Designing an antibody Fv against a bacteriocin immunity protein

The target is a bacteriocin immunity protein from Bacillota: MRNGGQLTSQEFEEIKMLACKAIRASNKKSAEPFIKRLDFMQKTLDIEPYKRNVLAELVSYVSAASGRVSDKEHWIGAVNQSLFKLEPSSEDIGEMI

The starting Fv, with its heavy chain (HC) and light chain (LC) each numbered sequentially: VH: QVQLVQSGAEVKKPGASVKVSCKASGYTFTSSNIHWVRQAPGQGLEWMGYINPDSGGTSYHQNFKDRVTMTRDTSISTAYMELSRLRSDDTAVYYCARSRLYGSPFGPFDIWGQGTTVTVSS VL: DIVMSQSPSSLSASVGDRVTITCKSSQSLSLSNLLFSYLAWYQQKPGKSPKLLIYWGDMLRSGVPDRFSGSGSGTDFTLTISSLQPEDFATYYCQQYRRGTTFGQGTKLEIK

Here is the predicted structure of the unmutated complex.
């Protein structure tokens, strides 16, 4: 596997940029090119199976979060969670229980 | 429609306990956390804690940890907050609110109950 | 706990004014590996429960008028009302939900 099956920094930043543009598009039709590009990356990147599965979930969540949907905040939360799974940070989310 | 409906106003004496209910409808009760937030007259919002209705697990703010108990009954989609050893400065409106599970267990709060006024007076 | 500081505590304004309310956090609410900040804004009118206006830093909730907007990142966030309407006189709260949850102390917006 190229890069040990991990995303490069450039690939991860492109995934974030495409997700952001899809979510911020004014309607589902305007989001579609960005979602299609994400789907292409999910299918073609040389990455380990776990990362591929998380990226597939991400594409689904970005699609659900795109356009004017009533539960958009829920799906944006799911996108952020999937991004964290793709490239974990040492800083936790939702800690302090 | 998604909503949270709380039990009615309570008047209590110092030293008593109060139990406020919060009934959820219009969504899957176990798919979201239920938070409790109180507001004393003329004051801001004070987070008290949450319950995960699926597991029954709770997280309490340090200021309430020794006096608050949060529970739920999944068969009737209802969460409860019980505050014991009441003092006059516990006089407040008590809100329940939900947060979705993805991204953070702590917010944002997209649906709020109507509030329950608890008055603690001798 | 992440401390949330709102400014100003109160504000007088006229209908039609552009109003800004700021919120500062003691720790970043924006992570480099994520897209959106752990910050929300609420409106509360007397005798009513809070109403979510802005979530994930700058996302406008469905049904909220587009004269409301959120901006900022890291530790500095702003709620803007572009042309104040009579129904906008209320108290506004920010909330962080990155680590536990904390509300700002509130900003009361009054008629001048």

All structures and outcomes here are computed predictions, and none has been tested by experiment.

1. The first variant carries LC S32P. In the starting design, which serves as the template, this CDR-L1 serine hydrogen bonds through its backbone to target Lys16. The mutation is predicted to leave binding about the same. Proline keeps the bond, which probably explains the tolerance, since a backbone carbonyl can accept a hydrogen bond without help from the serine hydroxyl. The template is unchanged.

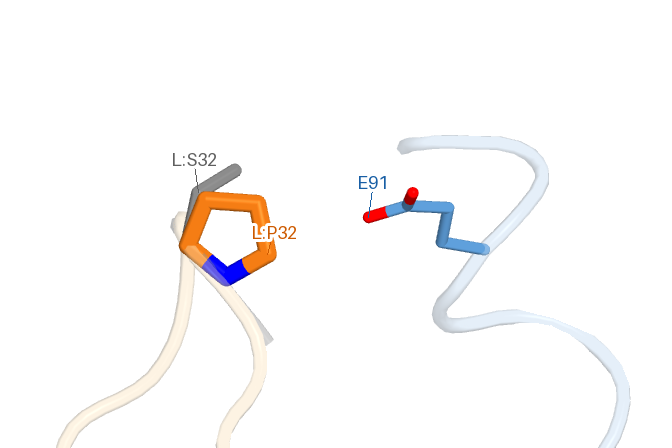
LC S32P beside target Glu91, with the old side chain in gray, the new one in orange and the target in blue. Here and below, any dashes link polar atoms that lie close in one sampled model; the text goes by what most predictions agree on, which may be fewer bonds.

2. HC Y102S replaces a CDR-H3 tyrosine that lies against His74, Gly77, Ala78 and Gln81 on a target helix. The predicted stability of the complex hardly moves. Serine still touches Ala78 and hydrogen bonds to both the backbone and the side chain of His74, so new polar contacts may make up for the lost ring. The template keeps its tyrosine.

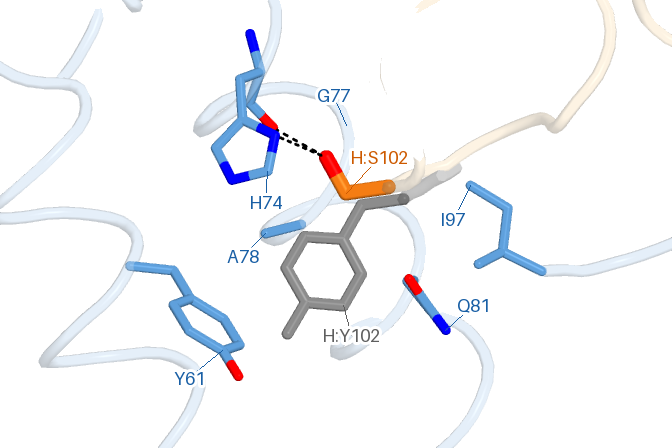
HC Y102S among target Tyr61, His74, Gly77, Ala78, Gln81 and Ile97.

3. HC G103Y/LC L31Y introduces two tyrosines. The CDR-H3 glycine makes a backbone hydrogen bond to target Gln81, and the CDR-L1 leucine rests on target Glu91 and Ile93. The pair is predicted to destabilize the complex severely and is dropped. No reliable binding arrangement emerges, so there are no new contacts to read. A bulky ring could crowd either site, or CDR-H3 may need the flexibility of glycine, but the two mutations cannot be judged separately.

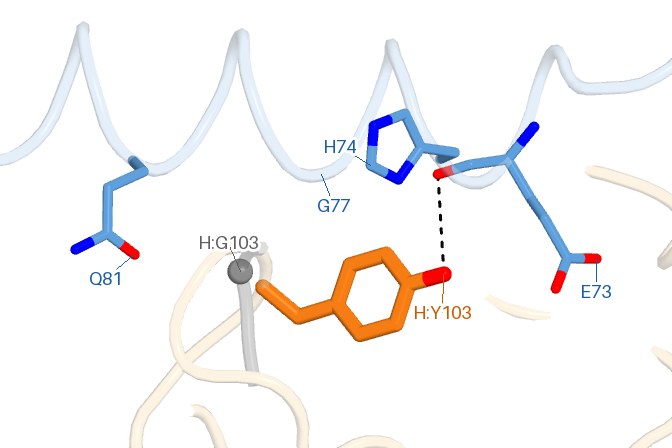
HC G103Y with target Glu73, His74, Gly77 and Gln81.

4. HC F106Y adds a hydroxyl to a CDR-H3 phenylalanine that touches target Gly94. Predicted binding stays level, and the template stands. The tyrosine finds no lasting partner, while LC Arg98 trades a backbone hydrogen bond with target Gly94 for a salt bridge with target Asp92. Either the lost contacts matter little or the new one offsets them.

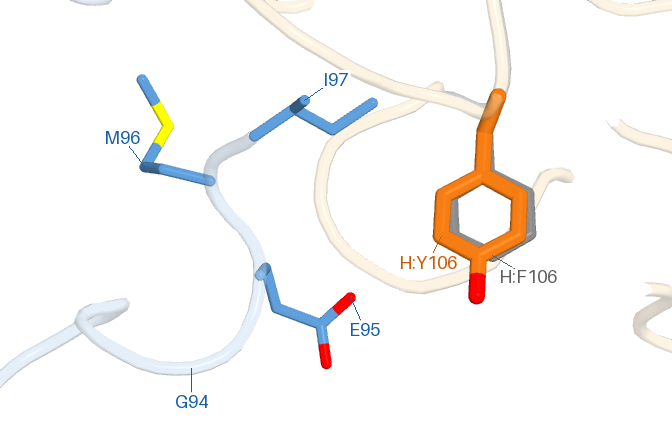
HC F106Y near target Gly94, Glu95, Met96 and Ile97.

5. HC S59Q lengthens a CDR-H2 serine that only grazes target Met96. This is predicted neither to stabilize nor to destabilize the complex, and it is not kept. Glutamine makes no consistent contact with the target, suggesting that extra reach offers little at this edge of the interface.

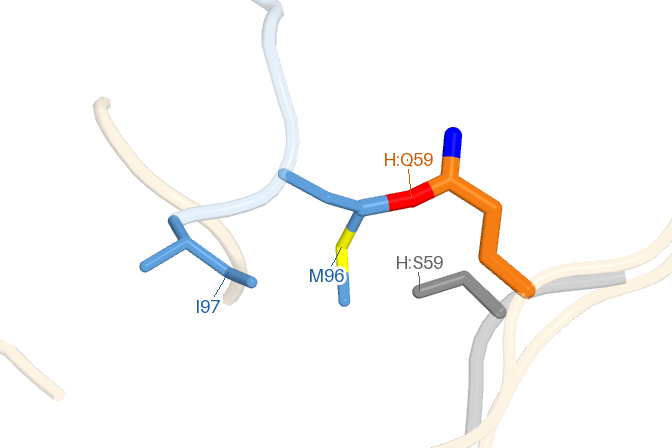
HC S59Q with target Met96 and Ile97.

6. HC F106M/LC N33L changes the phenylalanine over target Gly94 and a CDR-L1 asparagine that leans on target Phe12 and hydrogen bonds to the backbone of target Glu87. Together they are predicted to diminish binding, so neither is adopted. Methionine has no steady hold on the target. Leucine touches Phe12, Glu87 and Asp92 of the target, but its hydrocarbon side chain cannot make the hydrogen bond. That loss is a plausible cause, although this variant does not isolate it.

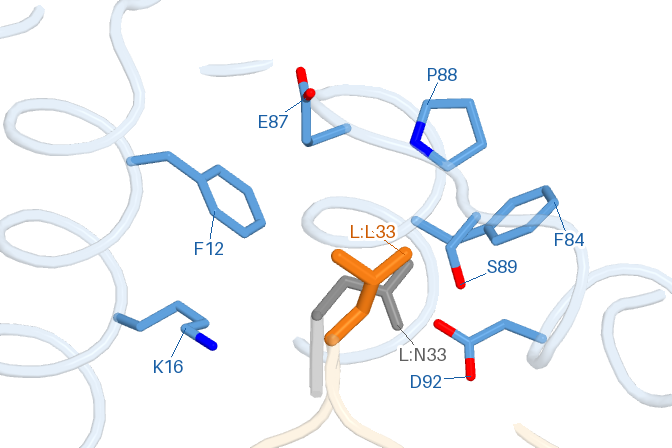
LC N33L with nearby target residues, including Phe12, Glu87 and Asp92.

7. LC N33I changes only that asparagine, the partner of target Phe12 and Glu87. It is predicted to destabilize the complex, and the template stays. Isoleucine holds neither contact, and neighboring LC Leu34 loses its packing against target Leu83 and Phe84. Besides removing the amide, a side chain that branches so close to the backbone may disturb how the loop sits.

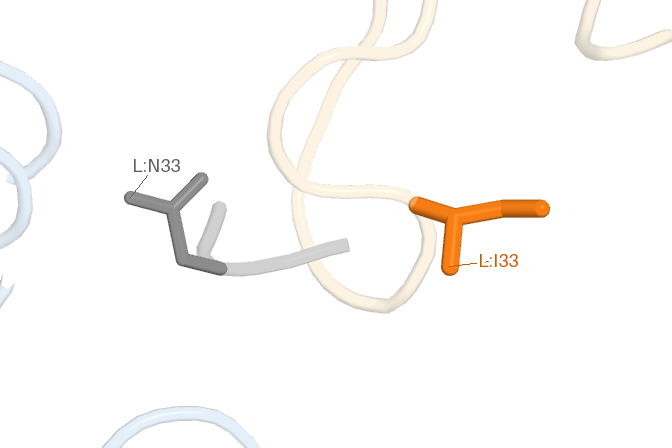
LC N33I, with the old binder laid onto the new pose and no target residue near enough to draw.

8. HC S59R/LC Y55D places a positive charge at the serine bordering target Met96 and a negative charge at a framework tyrosine that lies against target Glu73. The variant is predicted to diminish binding sharply and is set aside. Its placement on the target is too uncertain to interpret. Aspartate would remove an aromatic surface and could repel Glu73, but the arginine may also contribute.

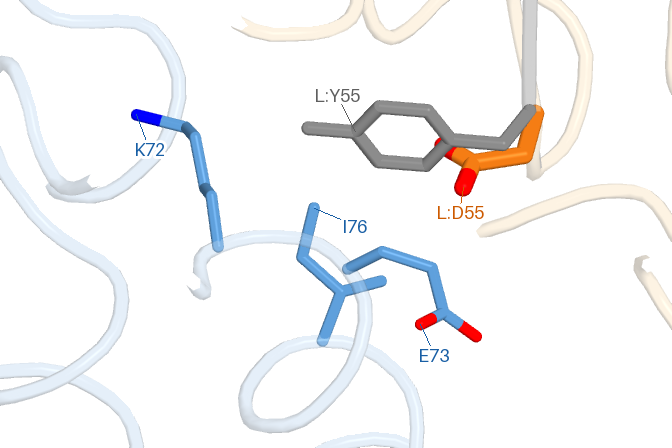
LC Y55D with target Lys72, Glu73 and Ile76.

9. LC R61K exchanges one positive side chain for another in CDR-L2, where the arginine has no regular contact with the target. The exchange is predicted to stabilize the complex, and this variant becomes the template. Lysine forms a salt bridge with target Glu73 and a hydrogen bond to the backbone of target Ser70. Elsewhere, HC Pro108 now meets Glu73 and LC Phe36 meets target Arg24. Since the charge is unchanged, the likely explanation is geometry: the compact ammonium group of lysine may fit where the broad guanidinium group of arginine does not.

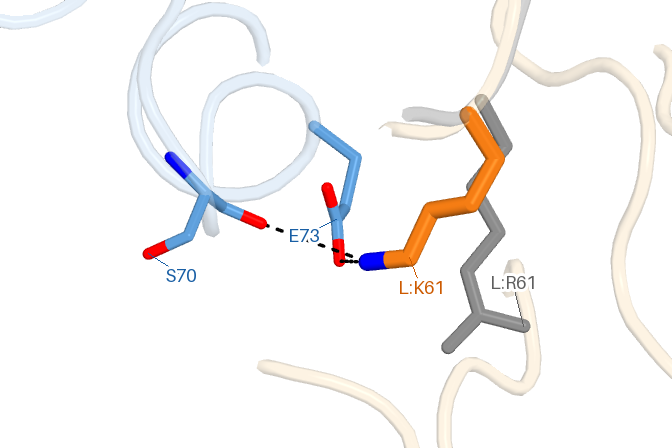
LC R61K beside target Ser70 and Glu73.

10. HC S104W puts tryptophan in place of a CDR-H3 serine that has no lasting target contact. It is predicted to boost binding and joins LC R61K in the template. The indole lies against Ile93, Gly94 and Glu95 in the target's C-terminal tail. Nearby, HC Arg100 gains a salt bridge with target Asp71, and HC Tyr102 exchanges some packing for hydrogen bonds to target Tyr61 and His74. The large ring probably covers surface that serine cannot reach, and the shifts around it may help too.

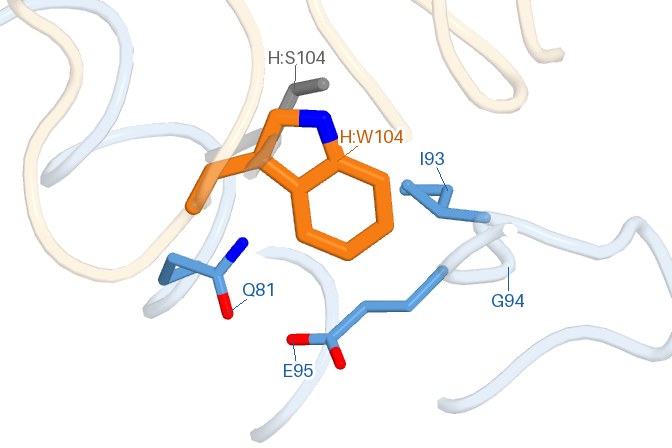
HC S104W with target Gln81, Ile93, Gly94 and Glu95.

11. HC L101K/LC N33S alters a CDR-H3 leucine that brushes target Glu73 and His74, along with the asparagine that engages target Phe12 and Glu87. The combination is predicted to destabilize the complex greatly and is discarded. Lysine only skims His74 and forms no salt bridge. Serine stays against Phe12 but lacks the bond to Glu87, and LC Leu34 loses touch with target Leu83. A looser CDR-L1 and an unpaired charge could each carry a cost.

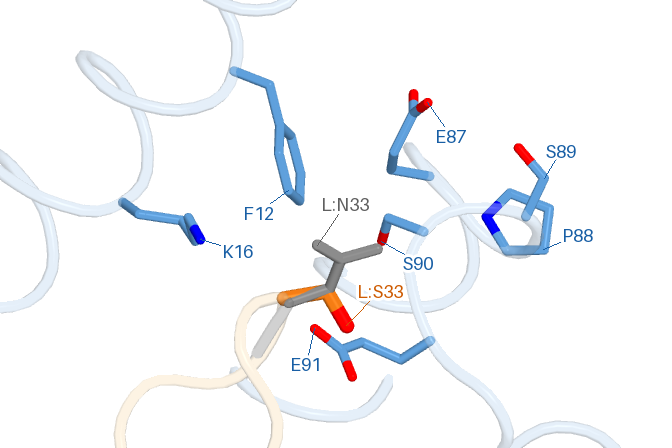
LC N33S with target Phe12, Lys16 and the stretch from Glu87 to Glu91.

12. LC K61I substitutes a hydrophobic residue for the lysine that pairs with target Glu73. This is predicted to diminish binding by a wide margin, so lysine remains. Isoleucine makes no steady contact, and some packing on the target's tail is lost as well. Taken with the arginine result, this suggests that the site needs a positive group placed so that it actually engages Glu73.

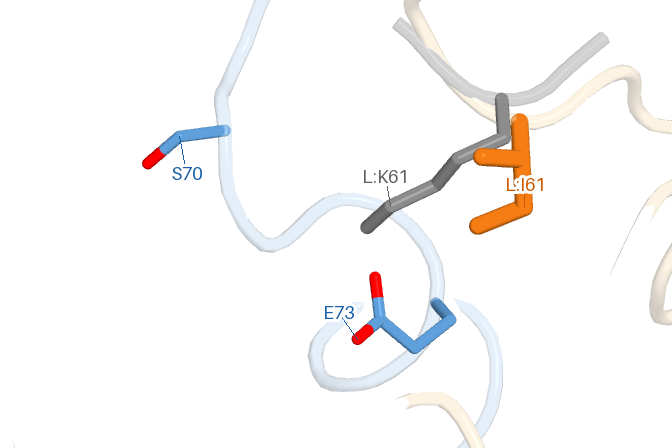
LC K61I beside target Ser70 and Glu73.

13. LC N33S now appears alone, shortening the side chain that touches target Phe12 and bonds to the backbone of target Glu87. It is predicted to destabilize the complex and is not retained. Serine keeps the Phe12 contact but seems too short for the hydrogen bond, and adjacent LC Ser32 loses its bonds to target Glu91. The penalty is smaller than in variant 11, which implies that HC L101K adds harm in that pairing.

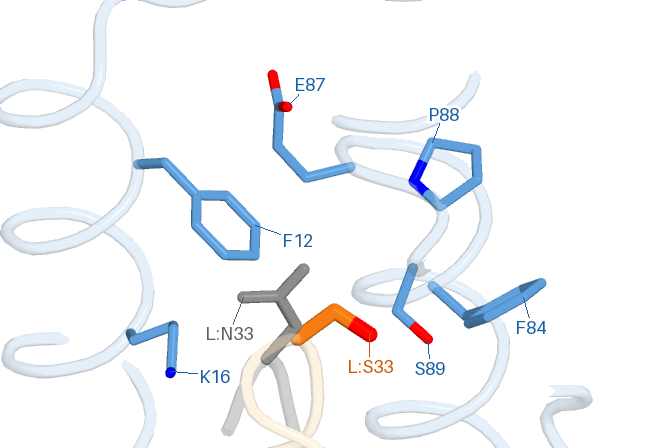
LC N33S among target Phe12, Lys16, Phe84, Glu87, Pro88 and Ser89.

14. LC S32P/Y38F makes two changes in CDR-L1. In the current template, the serine bonds through its backbone to target Lys16 and Glu91 and through its hydroxyl to Glu91, while the tyrosine just reaches target Asn80. The pair is predicted to boost binding, and both mutations enter the template. Proline keeps the Lys16 bond and rests against Glu91, whereas phenylalanine has no consistent target contact. In CDR-H3, HC Trp104 leaves target Gly94 and Glu95 and bonds to the backbone of target Gly77, and HC Gly103 gains a backbone bond with target Ile97. Proline may stiffen CDR-L1, but the local contacts do not explain the gain. LC S32P alone is neutral on the starting template and LC Y38F is untested alone, so neither can take the credit.

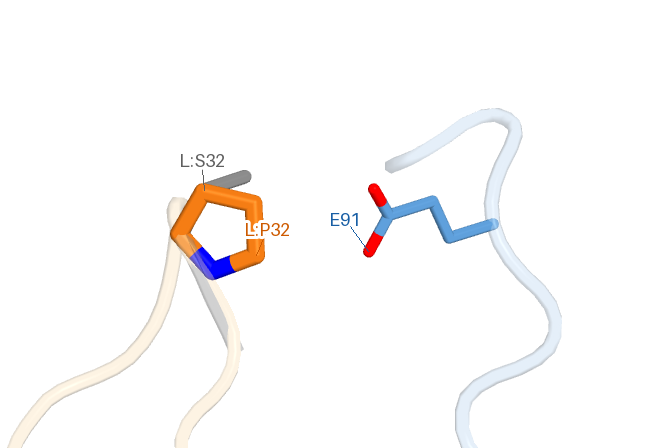
LC S32P next to target Glu91.

15. LC R99G removes a CDR-L3 side chain that forms a salt bridge with target Asp92. Binding is predicted to be essentially unaffected, and the template keeps arginine. Glycine only grazes target Glu95, and the bond between HC Gly103 and target Ile97 disappears. A salt bridge to the tail may be worth little if that segment is mobile and exposed to water.

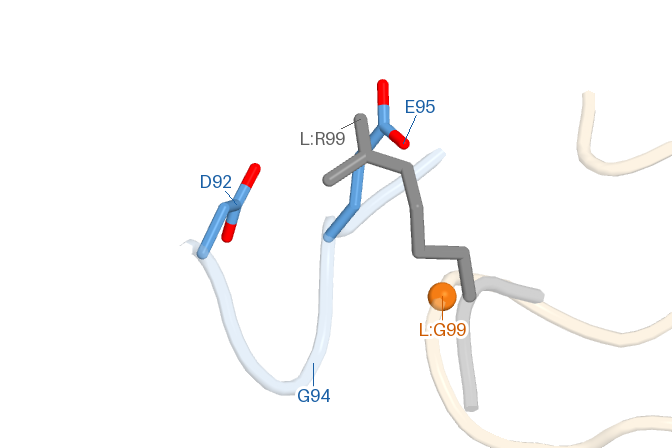
LC R99G near target Asp92, Gly94 and Glu95.

16. HC W104S/LC K61R restores two starting residues. The tryptophan bonds to the backbone of target Gly77 and contacts Gly77, Asn80, Ile93 and Met96, while the lysine engages target Ser70 and Glu73. The variant is predicted to destabilize the complex strongly, and the template holds. Neither restored residue keeps a steady contact. The loss cannot be divided between them, but it agrees with the separate gains in variants 9 and 10.

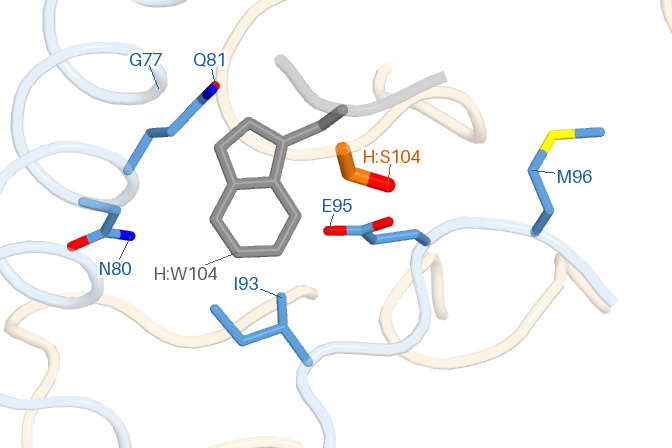
HC W104S with target Gly77, Asn80, Gln81, Ile93, Glu95 and Met96.

The best design is variant 14, which carries HC S104W and LC S32P/Y38F/R61K and is predicted to bind far better than the starting Fv: VH: QVQLVQSGAEVKKPGASVKVSCKASGYTFTSSNIHWVRQAPGQGLEWMGYINPDSGGTSYHQNFKDRVTMTRDTSISTAYMELSRLRSDDTAVYYCARSRLYGWPFGPFDIWGQGTTVTVSS VL: DIVMSQSPSSLSASVGDRVTITCKSSQSLSLPNLLFSFLAWYQQKPGKSPKLLIYWGDMLKSGVPDRFSGSGSGTDFTLTISSLQPEDFATYYCQQYRRGTTFGQGTKLEIK

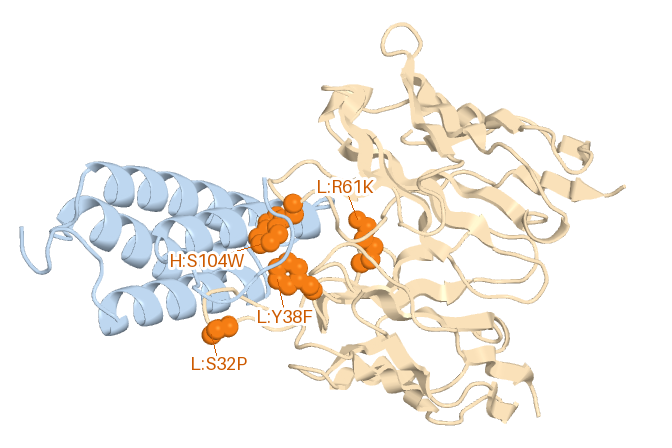
The whole final complex, with the target in pale blue, the binder in pale orange and the side chains that differ from the start as orange spheres.

For this target, the predictions favor a binder that covers the helices with hydrophobic and aromatic side chains. LC Leu34, Leu35 and Phe36 lie over a surface that includes target Ala19, Cys20, Ile23, Leu83 and Phe84. LC Tyr55, Trp56 and Met59 gather around target Glu73 and Ile76, while LC Asp58 pairs with target Arg24 and HC Arg100 with target Asp71. None of these is mutated alone, so their roles rest on the modelled contacts.

The clearest predicted preferences are for lysine at LC 61 to reach target Glu73, a large aromatic residue, here tryptophan, at HC 104 to span the target's helix and tail, and asparagine at LC 33 to bond to the backbone of target Glu87. Proline at LC 32 and phenylalanine at LC 38 are favored as a pair. The single mutations tried at HC 59, 102 and 106 and at LC 99 make little difference.

The predictions argue against hydrophobic or shorter residues at LC 33, and against isoleucine or even arginine at LC 61. They also disfavor tyrosines at HC 103 and LC 31 together, aspartate at LC 55 with arginine at HC 59, and lysine at HC 101, though the evidence for these comes only from paired mutations.